Reading a nanobody interface with a BFN domain-containing protein

The target, a BFN domain-containing protein: MERTEVRLSRLILVDNAEPQYLQLEEVAPTNERRKLTMVIGASEAEEIQRCMQKIDTPRPLTHELAFSLVQGLGGELREAVIHNLDEGTYFAQLYLEKAGENYAVDCRPSDAVALTLRGAAPIYVTEDVWSATANDD

The starting binder, a 117-residue nanobody: EVQLVESGGGLVQTGGSLRLSCTASGSILDMIFMGWYRQVPGTQYELVAGIAGQGPKYYEDSVKGRFTISRDNAKNTLYLQMNSLKPEDTGMYYCAGIFETSDELSWGQGTQVTVSS

The two are predicted to dock like this:
């Protein structure tokens, strides 16, 4: 499946409002740089902000703990892929590796962004998703 | 700085319809996101409907099937068609948008929608 690497370009926080917004952009476009804007919840936005700013918390929060569990079992987060758009909702998968074995884990794009930032792993968008965003009227 | 001006609010009976309009002072082709928020005073602003980037549309669950968001790029205008209105749809409705040149939401002044029993 054809895909392009993206990175988090903007996290937009709106005071006293729901929801919040994130934007991803292509890392190395061959043509015009494509971008995705996604609607995310406030708690998801707060987690992504902590990852971007490398904020430590007194106790590990959920995403830090999830990442530590993978590492504690000898696994590695290899990449994430945003692979579907259905009625305004984006779907992602995390790809993990342990001892030569590969695992795919369903997740929200916001979780994929947070975990790939923590693990310095790449995140991708499939061409099917790009096409779906370009064809809406 | 892009300025947003709303119109179309008013008083309507349950089951009625209204169409809100929001005209931008600049091109909406460069928007990252544009949509309609509503608020009852003292509460959080709630996104009712929005358009992200080139076209994916978002609707809050309580309005799906009743409200339709659309845009006219030539007129730099965003619309919200509100059908089958209910008393719980009552509130101040704000047009808001995020444009390429800003990291903050630009807000209109709001238009009141009141749905009577």
């Amino acid at each position: 499946m054809e895909r392009t690497e993206v990175r988090l370009s903007r996290l937009i926080l709106v005071d006293n409002a729901e929801p919040q917004y994130l934007q991803l952009e292509e890392v190395a476009p061959t043509n015009e740089r494509r971008k995705l804007t996604m609607v995310i919840g406030a708690s998801e936005a707060e987690e992504i902000q902590r990852c971007m700013q490398k904020i430590d918390t007194p106790r590990p929060l959920t995403h830090e703990l999830a990442f530590s569990l993978v590492q504690g079992l000898g696994g590695e987060l290899r990449e994430a892929v945003i692979h579907n758009l259905d009625e305004g909702t984006y779907f992602a998968q995390l790809y993990l590796e342990k001892a030569g074995e590969n695992y795919a884990v369903d997740c929200r794009p916001s979780d994929a962004v947070a975990l790939t930032l923590r693990g310095a792993a790449p995140i991708y968008v499939t061409e099917d998703v790009w096409s779906a965003t370009a064809n809406d009227d | 700085e892009v300025q947003l001006v709303e119109s179309g609010g008013g008083l309507v009976q349950t089951g009625g319809s209204l169409r809100l309009s929001c005209t931008a002072s600049g091109s909406i082709l460069d928007m990252i996101f544009m949509g309609w928020y509503r608020q009852v005073p003292g509460t959080q602003y709630e996104l009712v409907a929005g358009i992200a980037g080139q076209g994916p549309k978002y609707y809050e669950d309580s309005v799906k099937g009743r409200f339709t968001i659309s845009r006219d790029n030539a007129k730099n205008t965003l619309y919200l068609q509100m059908n089958s209105l209910k008393p719980e749809d009552t509130g101040m409705y704000y047009c808001a948008g995020i444009f390429e040149t800003s990291d903050e939401l630009s807000w209109g002044q709001g238009t009141q929608v009141t749905v009577s029993s």

The site spans strands and loops of the target. The binder's framework lies along one loop, where its Tyr45 and Leu47 form backbone hydrogen bonds with the target's Asn16 to Glu18 stretch, and its Tyr37 hydrogen bonds to target Tyr21. Of the binder's three variable loops, CDR1 rests on target Arg10, Tyr21, Gln23 and Thr37, CDR2 reaches Val39 and Thr133, and CDR3 meets both the positive pair Arg10 and Lys35 and a hydrophobic patch of Ile12, Val14 and Tyr21.

All structures and binding outcomes here are computed, not measured. Numbering runs sequentially along each chain and follows no antibody scheme. Each trial makes replacements in the best design so far, called the reference, and is judged against it.

Trial 1 makes E100S in CDR3, and engagement with the target likely fades. Binder Glu100 forms a salt bridge with target Lys35 and a backbone hydrogen bond to target Arg10. Serine keeps the backbone bond but is short and uncharged, so the missing salt bridge is the probable cost.

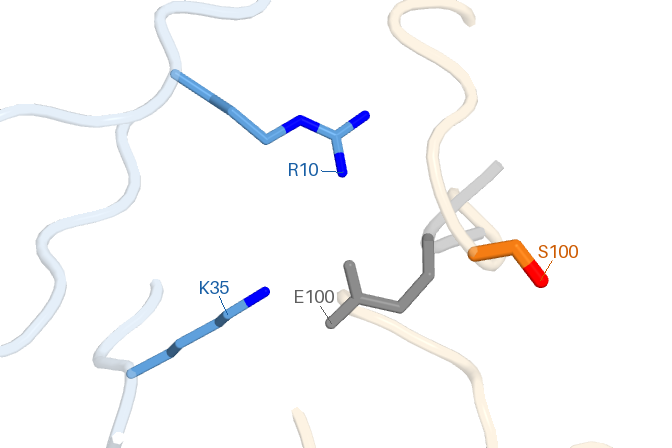
E100S near target Arg10 and Lys35, with the old side chain in gray, the new one in orange and target residues in blue. In every panel, a dashed line is a polar contact in that particular model; only those that persist from model to model count as bonds in the text.

Trial 2 combines I32W+G55H+Y58M, and binding probably deteriorates sharply. In CDR1, Ile32 rests against target Arg10, Gln23 and Thr37, while tryptophan trades Arg10 for Ile12. In CDR2, His55 reaches target Tyr90 where glycine only grazed Thr133, and Met58 keeps the tyrosine's contact with target Val39. Contacts remain plentiful and do not explain so large a loss.

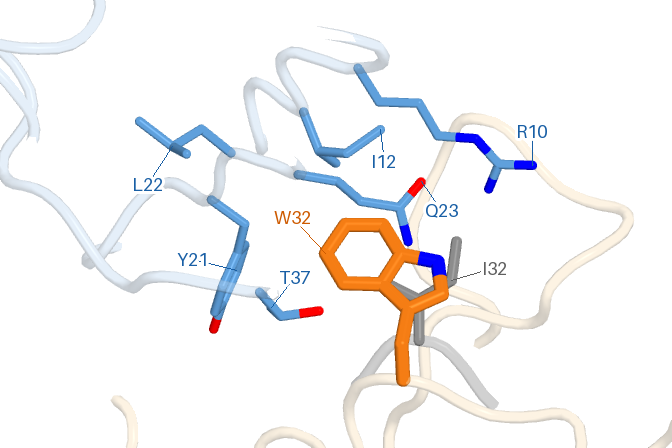
I32W among target Arg10, Ile12, Tyr21, Gln23 and Thr37.

In trial 3, Q54L+G55Y+I98K is predicted to reduce affinity greatly. The variant cannot be placed reliably on the target, so its contacts are unknown. In the reference, CDR3 Ile98 lies on target Ile12 and Tyr21, plausibly a poor setting for a charged lysine. The two CDR2 replacements near target Thr133 could also contribute.

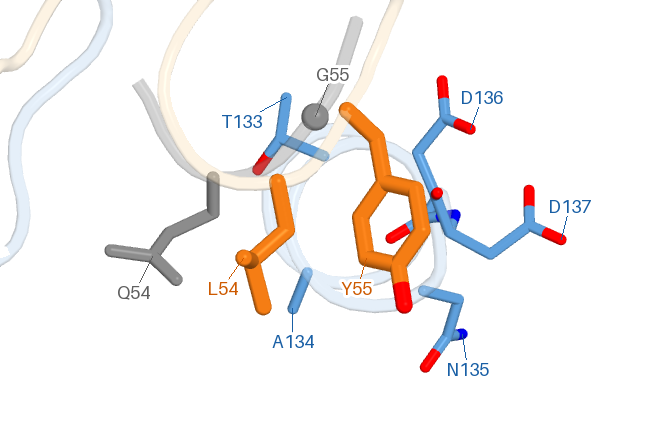
G55Y and Q54L laid onto the earlier design's pose, beside target Thr133 through Asp137.

Trial 4, Y58D+I98L+S102T, raises a flag for a possible large loss of affinity. Again there is no dependable model of the complex. Aspartate puts a charge where binder Tyr58 covered the hydrophobic target Val39, which may be costly. The milder CDR3 replacements alter residues that met target Ile12, Tyr21 and Arg10, and their share cannot be separated.

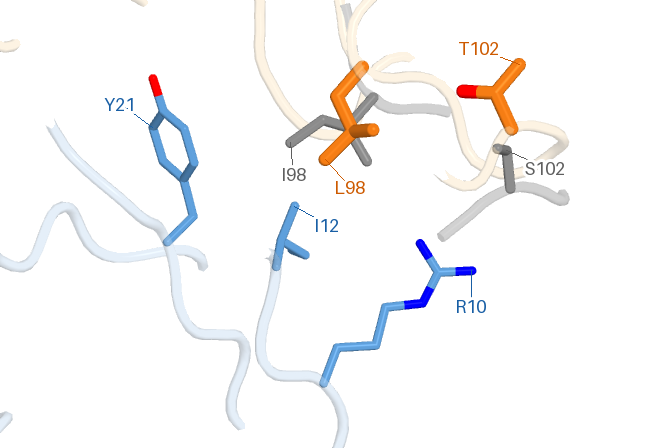
I98L and S102T with target Arg10, Ile12 and Tyr21.

With I32T+K57H+E100Q in trial 5, the complex is likely looser than with the reference. Binder Thr32 exchanges the isoleucine's packing for a hydrogen bond to target Gln23, and CDR2 position 57 stays at the fringe. Gln100 is about the size of glutamate but neutral, so the salt bridge to target Lys35 goes, as in trial 1. A new contact between binder Pro56 and target Gly88 apparently cannot compensate.

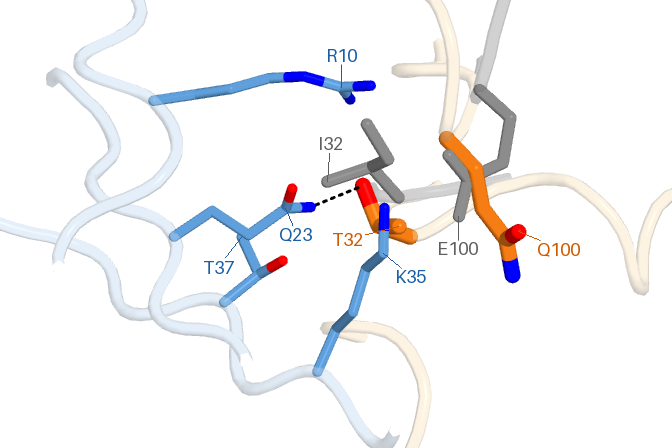
I32T and E100Q with target Arg10, Gln23, Lys35 and Thr37.

Trial 6 makes P56V in CDR2, and engagement with the target likely intensifies. Proline rests on target Thr133; valine keeps that contact and also reaches target Leu85, while binder Phe33 gains a contact with target Val39. A branched hydrophobic side chain suits a leucine neighbor, and removing the proline ring may let the loop settle differently. This variant becomes the reference.

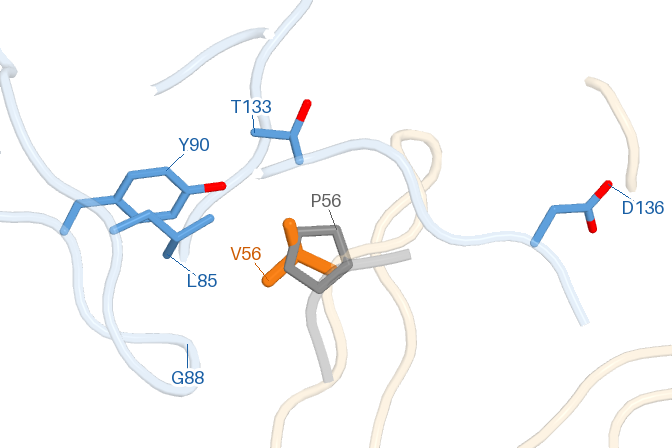
P56V among target Leu85, Gly88, Tyr90, Thr133 and Asp136.

For I32L+K57N+D103R in trial 7, binding probably deteriorates. Binder Leu32 only skims the surface where isoleucine sat against target Arg10 and Thr37, and position 57 remains marginal. In CDR3, Arg103 gives up the aspartate's salt bridge with target Arg10 and brings a like charge to that area. Both poorer packing and charge reversal are plausible causes.

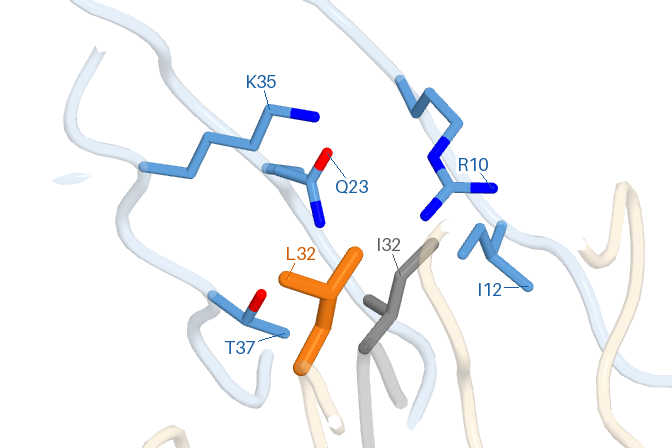
I32L with target Arg10, Ile12, Gln23, Lys35 and Thr37.

In trial 8, I51M+I98L+D103S is predicted to weaken affinity greatly. Binder Leu98 holds target Ile12 but loses Tyr21, a reminder that isomers can fit differently. Ser103 loses the salt bridge to target Arg10, and CDR2 Met51 merely brushes target Asp137. The two CDR3 losses may add up, though neither is tested alone.

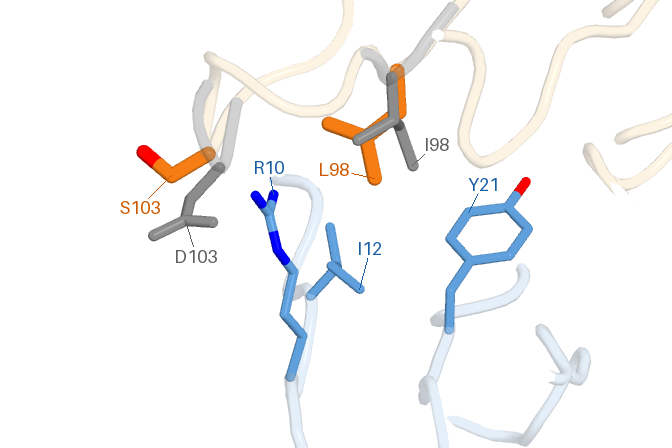
I98L and D103S beside target Arg10, Ile12 and Tyr21.

Trial 9, G55N+V56T+D103I, is flagged for a possible steep drop in affinity. Binder Asn55 gains a hydrogen bond to the backbone of target Asp136, and Thr56 keeps target Leu85 while exchanging Thr133 for Tyr90. Ile103 has no lasting contact in place of the salt bridge, and binder Phe33 leaves target Val39. A new hydrogen bond evidently does not guarantee a better prediction.

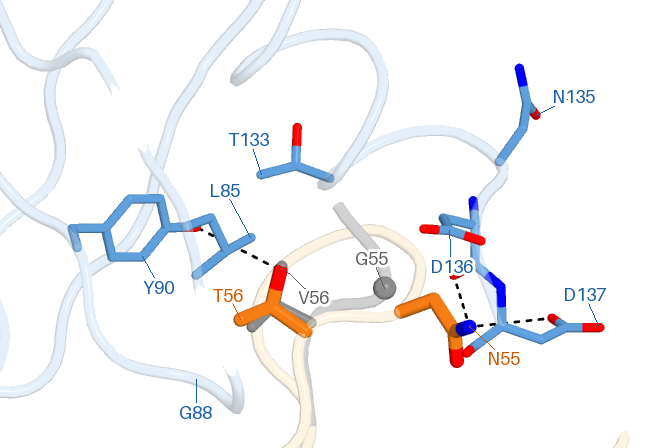
V56T and G55N with target Leu85, Tyr90, Thr133 and Asp136.

With I32L+F99L+E100W in trial 10, the complex is likely looser. Binder Leu32 touches target Arg10 and Gln23 but leaves Thr37, and CDR3 Leu99 gains a backbone hydrogen bond to Arg10. Trp100 keeps its own backbone bond and lies against target Lys35, but cannot replace the salt bridges that glutamate makes with both Arg10 and Lys35 in this reference. Bulk seems a poor substitute for charge here.

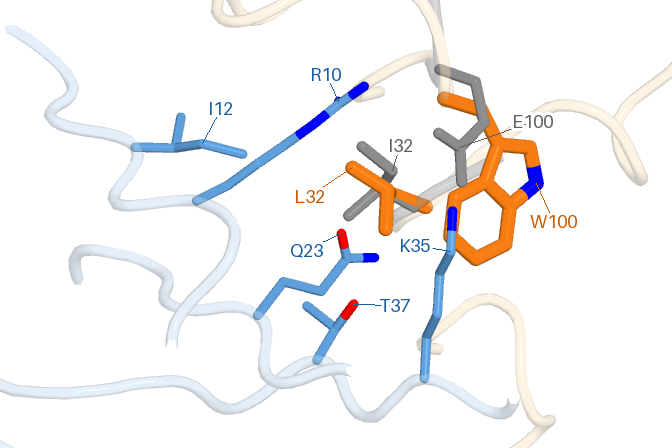
I32L and E100W with target Arg10, Gln23, Lys35 and Thr37.

Trial 11 makes Q54P+G55A+K57P in CDR2, and engagement likely weakens. Gln54 of the reference lies against target Leu36 and Thr133, whereas Pro54 and Ala55 meet target Asn135. Pro57 hardly reaches the target, and binder Phe33 loses target Val39. Adding two prolines and removing a glycine restricts the backbone, which may hold the loop in a less suitable shape.

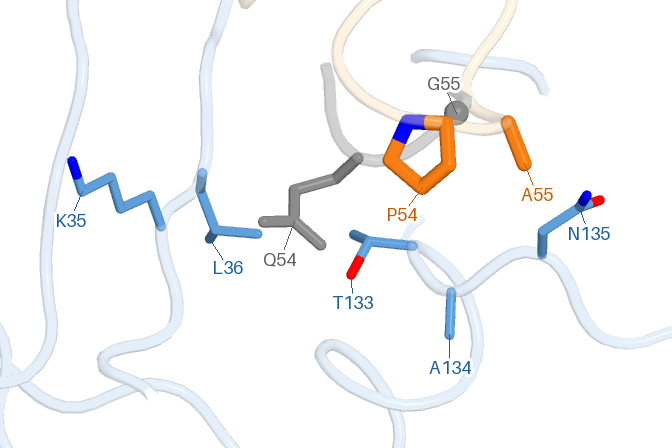
Q54P and G55A near target Leu36, Thr133 and Asn135.

For D103N in trial 12, binding probably persists about unchanged. The salt bridge with target Arg10 becomes a hydrogen bond, and binder Arg71 gains a salt bridge with target Asp137. The charge at position 103 thus seems dispensable when a polar contact remains, although the new bridge may offset a loss. The reference keeps Asp103.

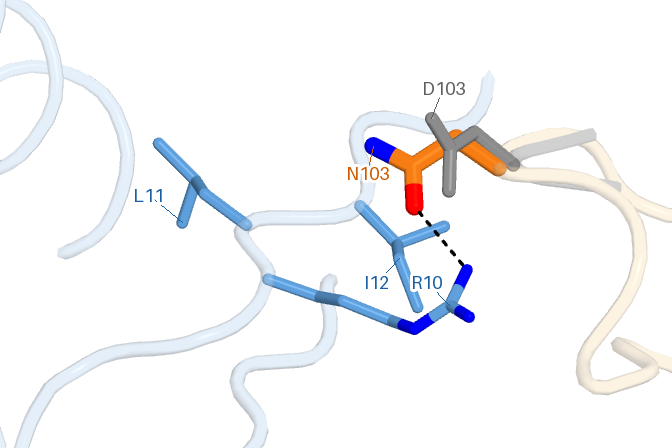
D103N beside target Arg10, Leu11 and Ile12.

In trial 13, Q54E is predicted to roughly preserve affinity. Binder Glu54 stays on target Leu36, leaves Thr133, and gains packing and a hydrogen bond to the backbone at target Thr37. This looks like an even exchange between side chains of similar shape, and it is not carried forward.

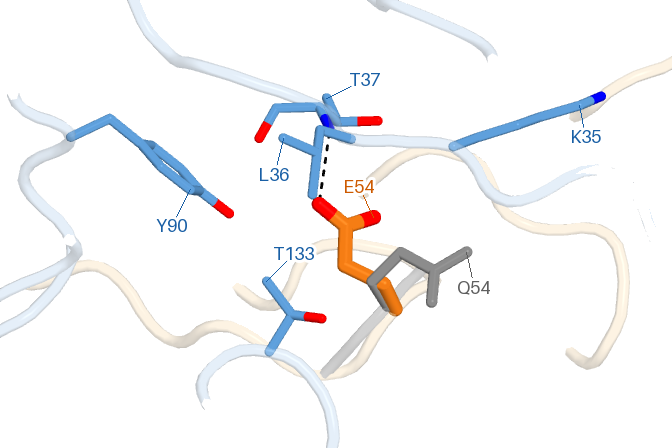
Q54E with target Lys35, Leu36, Thr37, Tyr90 and Thr133.

Trial 14, L29S+S102T+L105M, raises a flag for a possible affinity gain. In CDR3, Leu105 touches only target Val14, while the longer, flexible methionine spans Val14 and Tyr21. Thr102 keeps the backbone bond to target Arg10, and CDR1 position 29 has no lasting contact before or after.

Elsewhere, binder Phe33 loses target Val39, binder Ile98 loses target Tyr21, and binder Asp103 loses its salt bridge. The reach of Met105 may help, but the contacts explain the result only partly and no replacement is isolated. All three join P56V in the new reference.

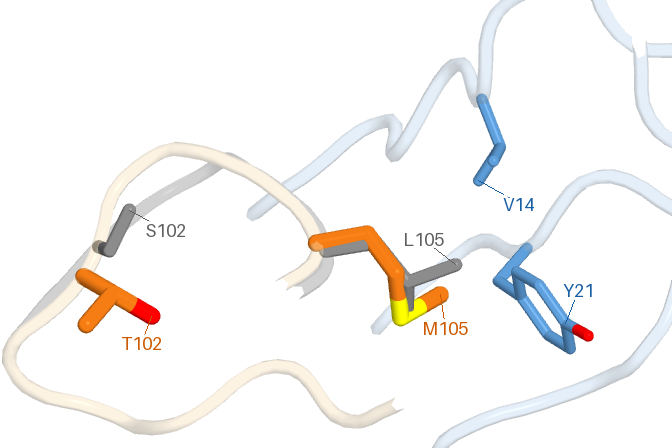
L105M and S102T, shown with target Val14 and Tyr21.

With M34I in trial 15, the complex is likely about as tight as with the reference. Neither side chain at this CDR1 position steadily meets the target, so any effects are presumably indirect. Binder Ile32, Phe33 and Lys57 gain contacts with target Ile12, Val39 and Asp136 respectively, while Thr102 loses its bond to target Arg10. The reference keeps Met34.

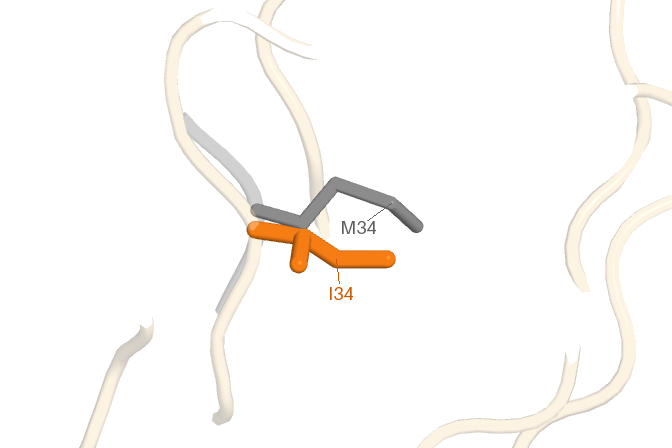
M34I, with no target residue close enough to be drawn.

Trial 16 makes I28L+F99L+D103N, and engagement likely remains steady. Neither Leu28 in CDR1 nor Leu99 holds a target contact. Asn103 lies against target Arg10 and hydrogen bonds to it, where the aspartate now only grazes it. Binder Phe33, Val56 and Ile98 gain packing, but Thr102 loses its backbone bond. These shifts may cancel, and the reference stands.

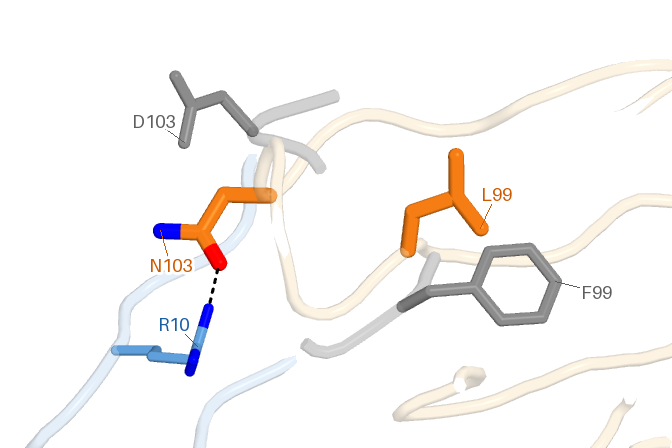
D103N and F99L with target Arg10.

For I28L+M31F+D103N in trial 17, binding probably stays much the same. Both CDR1 replacements lack steady target contacts, and Asn103 again bonds to target Arg10. Binder Phe33 and Ile98 gain packing, while binder Ile32 moves from target Arg10 and Thr37 to Ile12. Restoring a contact at position 103 again brings no apparent net benefit, and the variant is set aside.

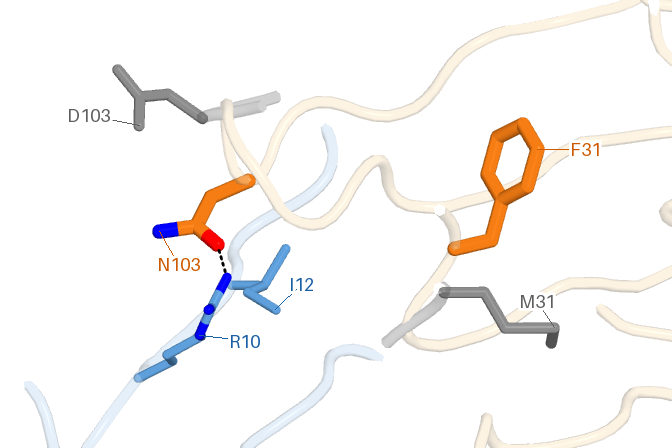
D103N and M31F with target Arg10 and Ile12.

In trial 18, F33L+G55D+Y58R is predicted to reduce affinity. Binder Leu33 keeps target Tyr21 but loses Thr37, and Asp55 sits close to the like charge of target Asp137. Arg58 stays on target Val39 but hydrogen bonds to Gly88 and Thr89 in place of Thr37. Binder Ile32 and Gln54 also lose their bonds to Thr37. Repulsion and the disruption around that target residue are both plausible causes.

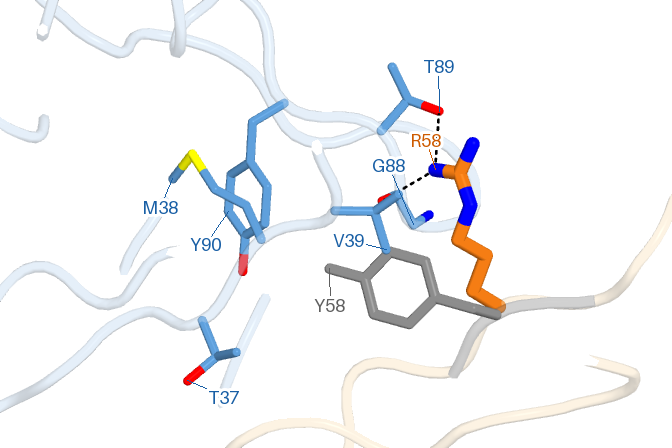
Y58R among target Thr37, Val39, Gly88, Thr89 and Tyr90.

The best design overall comes from trial 14. It carries L29S+P56V+S102T+L105M and is predicted to bind far better than the start, with a confidently modelled interface.

Its sequence: EVQLVESGGGLVQTGGSLRLSCTASGSISDMIFMGWYRQVPGTQYELVAGIAGQGVKYYEDSVKGRFTISRDNAKNTLYLQMNSLKPEDTGMYYCAGIFETTDEMSWGQGTQVTVSS

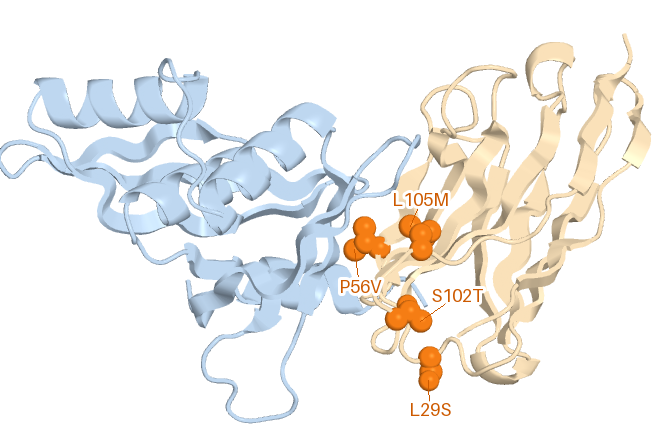
The whole final complex, with the target in pale blue, the binder in pale orange and side chains that differ from the start as orange spheres.

The predictions favor a binder that answers the target's positive patch with glutamate at position 100, paired with target Lys35, and its hydrophobic surfaces with well-fitted nonpolar side chains. Valine at binder position 56, near target Thr133, is the only replacement predicted to help on its own. The favored design also sets Ile98 on target Ile12 and Met105 across target Val14 and Tyr21, with Thr102 making a backbone bond to target Arg10. Binder Ile32, Phe33, Gln54 and Tyr58 gather around target Thr37, supplying packing and hydrogen bonds. Framework Tyr37, Gln44, Tyr45 and Leu47 hold target Tyr21 and the Asn16 to Pro19 loop, though no trial tests them.

The predictions tolerate glutamate at binder position 54, asparagine at 103 and the hydrophobic swaps tried at 28, 31 and 34. They disfavor removing the charge at 100. Every variant that replaces binder Ile32, Gly55, Lys57, Tyr58 or Ile98 also fares worse, although always alongside other replacements. With that caution, they favor keeping those residues and avoiding extra prolines in CDR2, charges on the hydrophobic patches, and like charges beside target Arg10 or Asp137.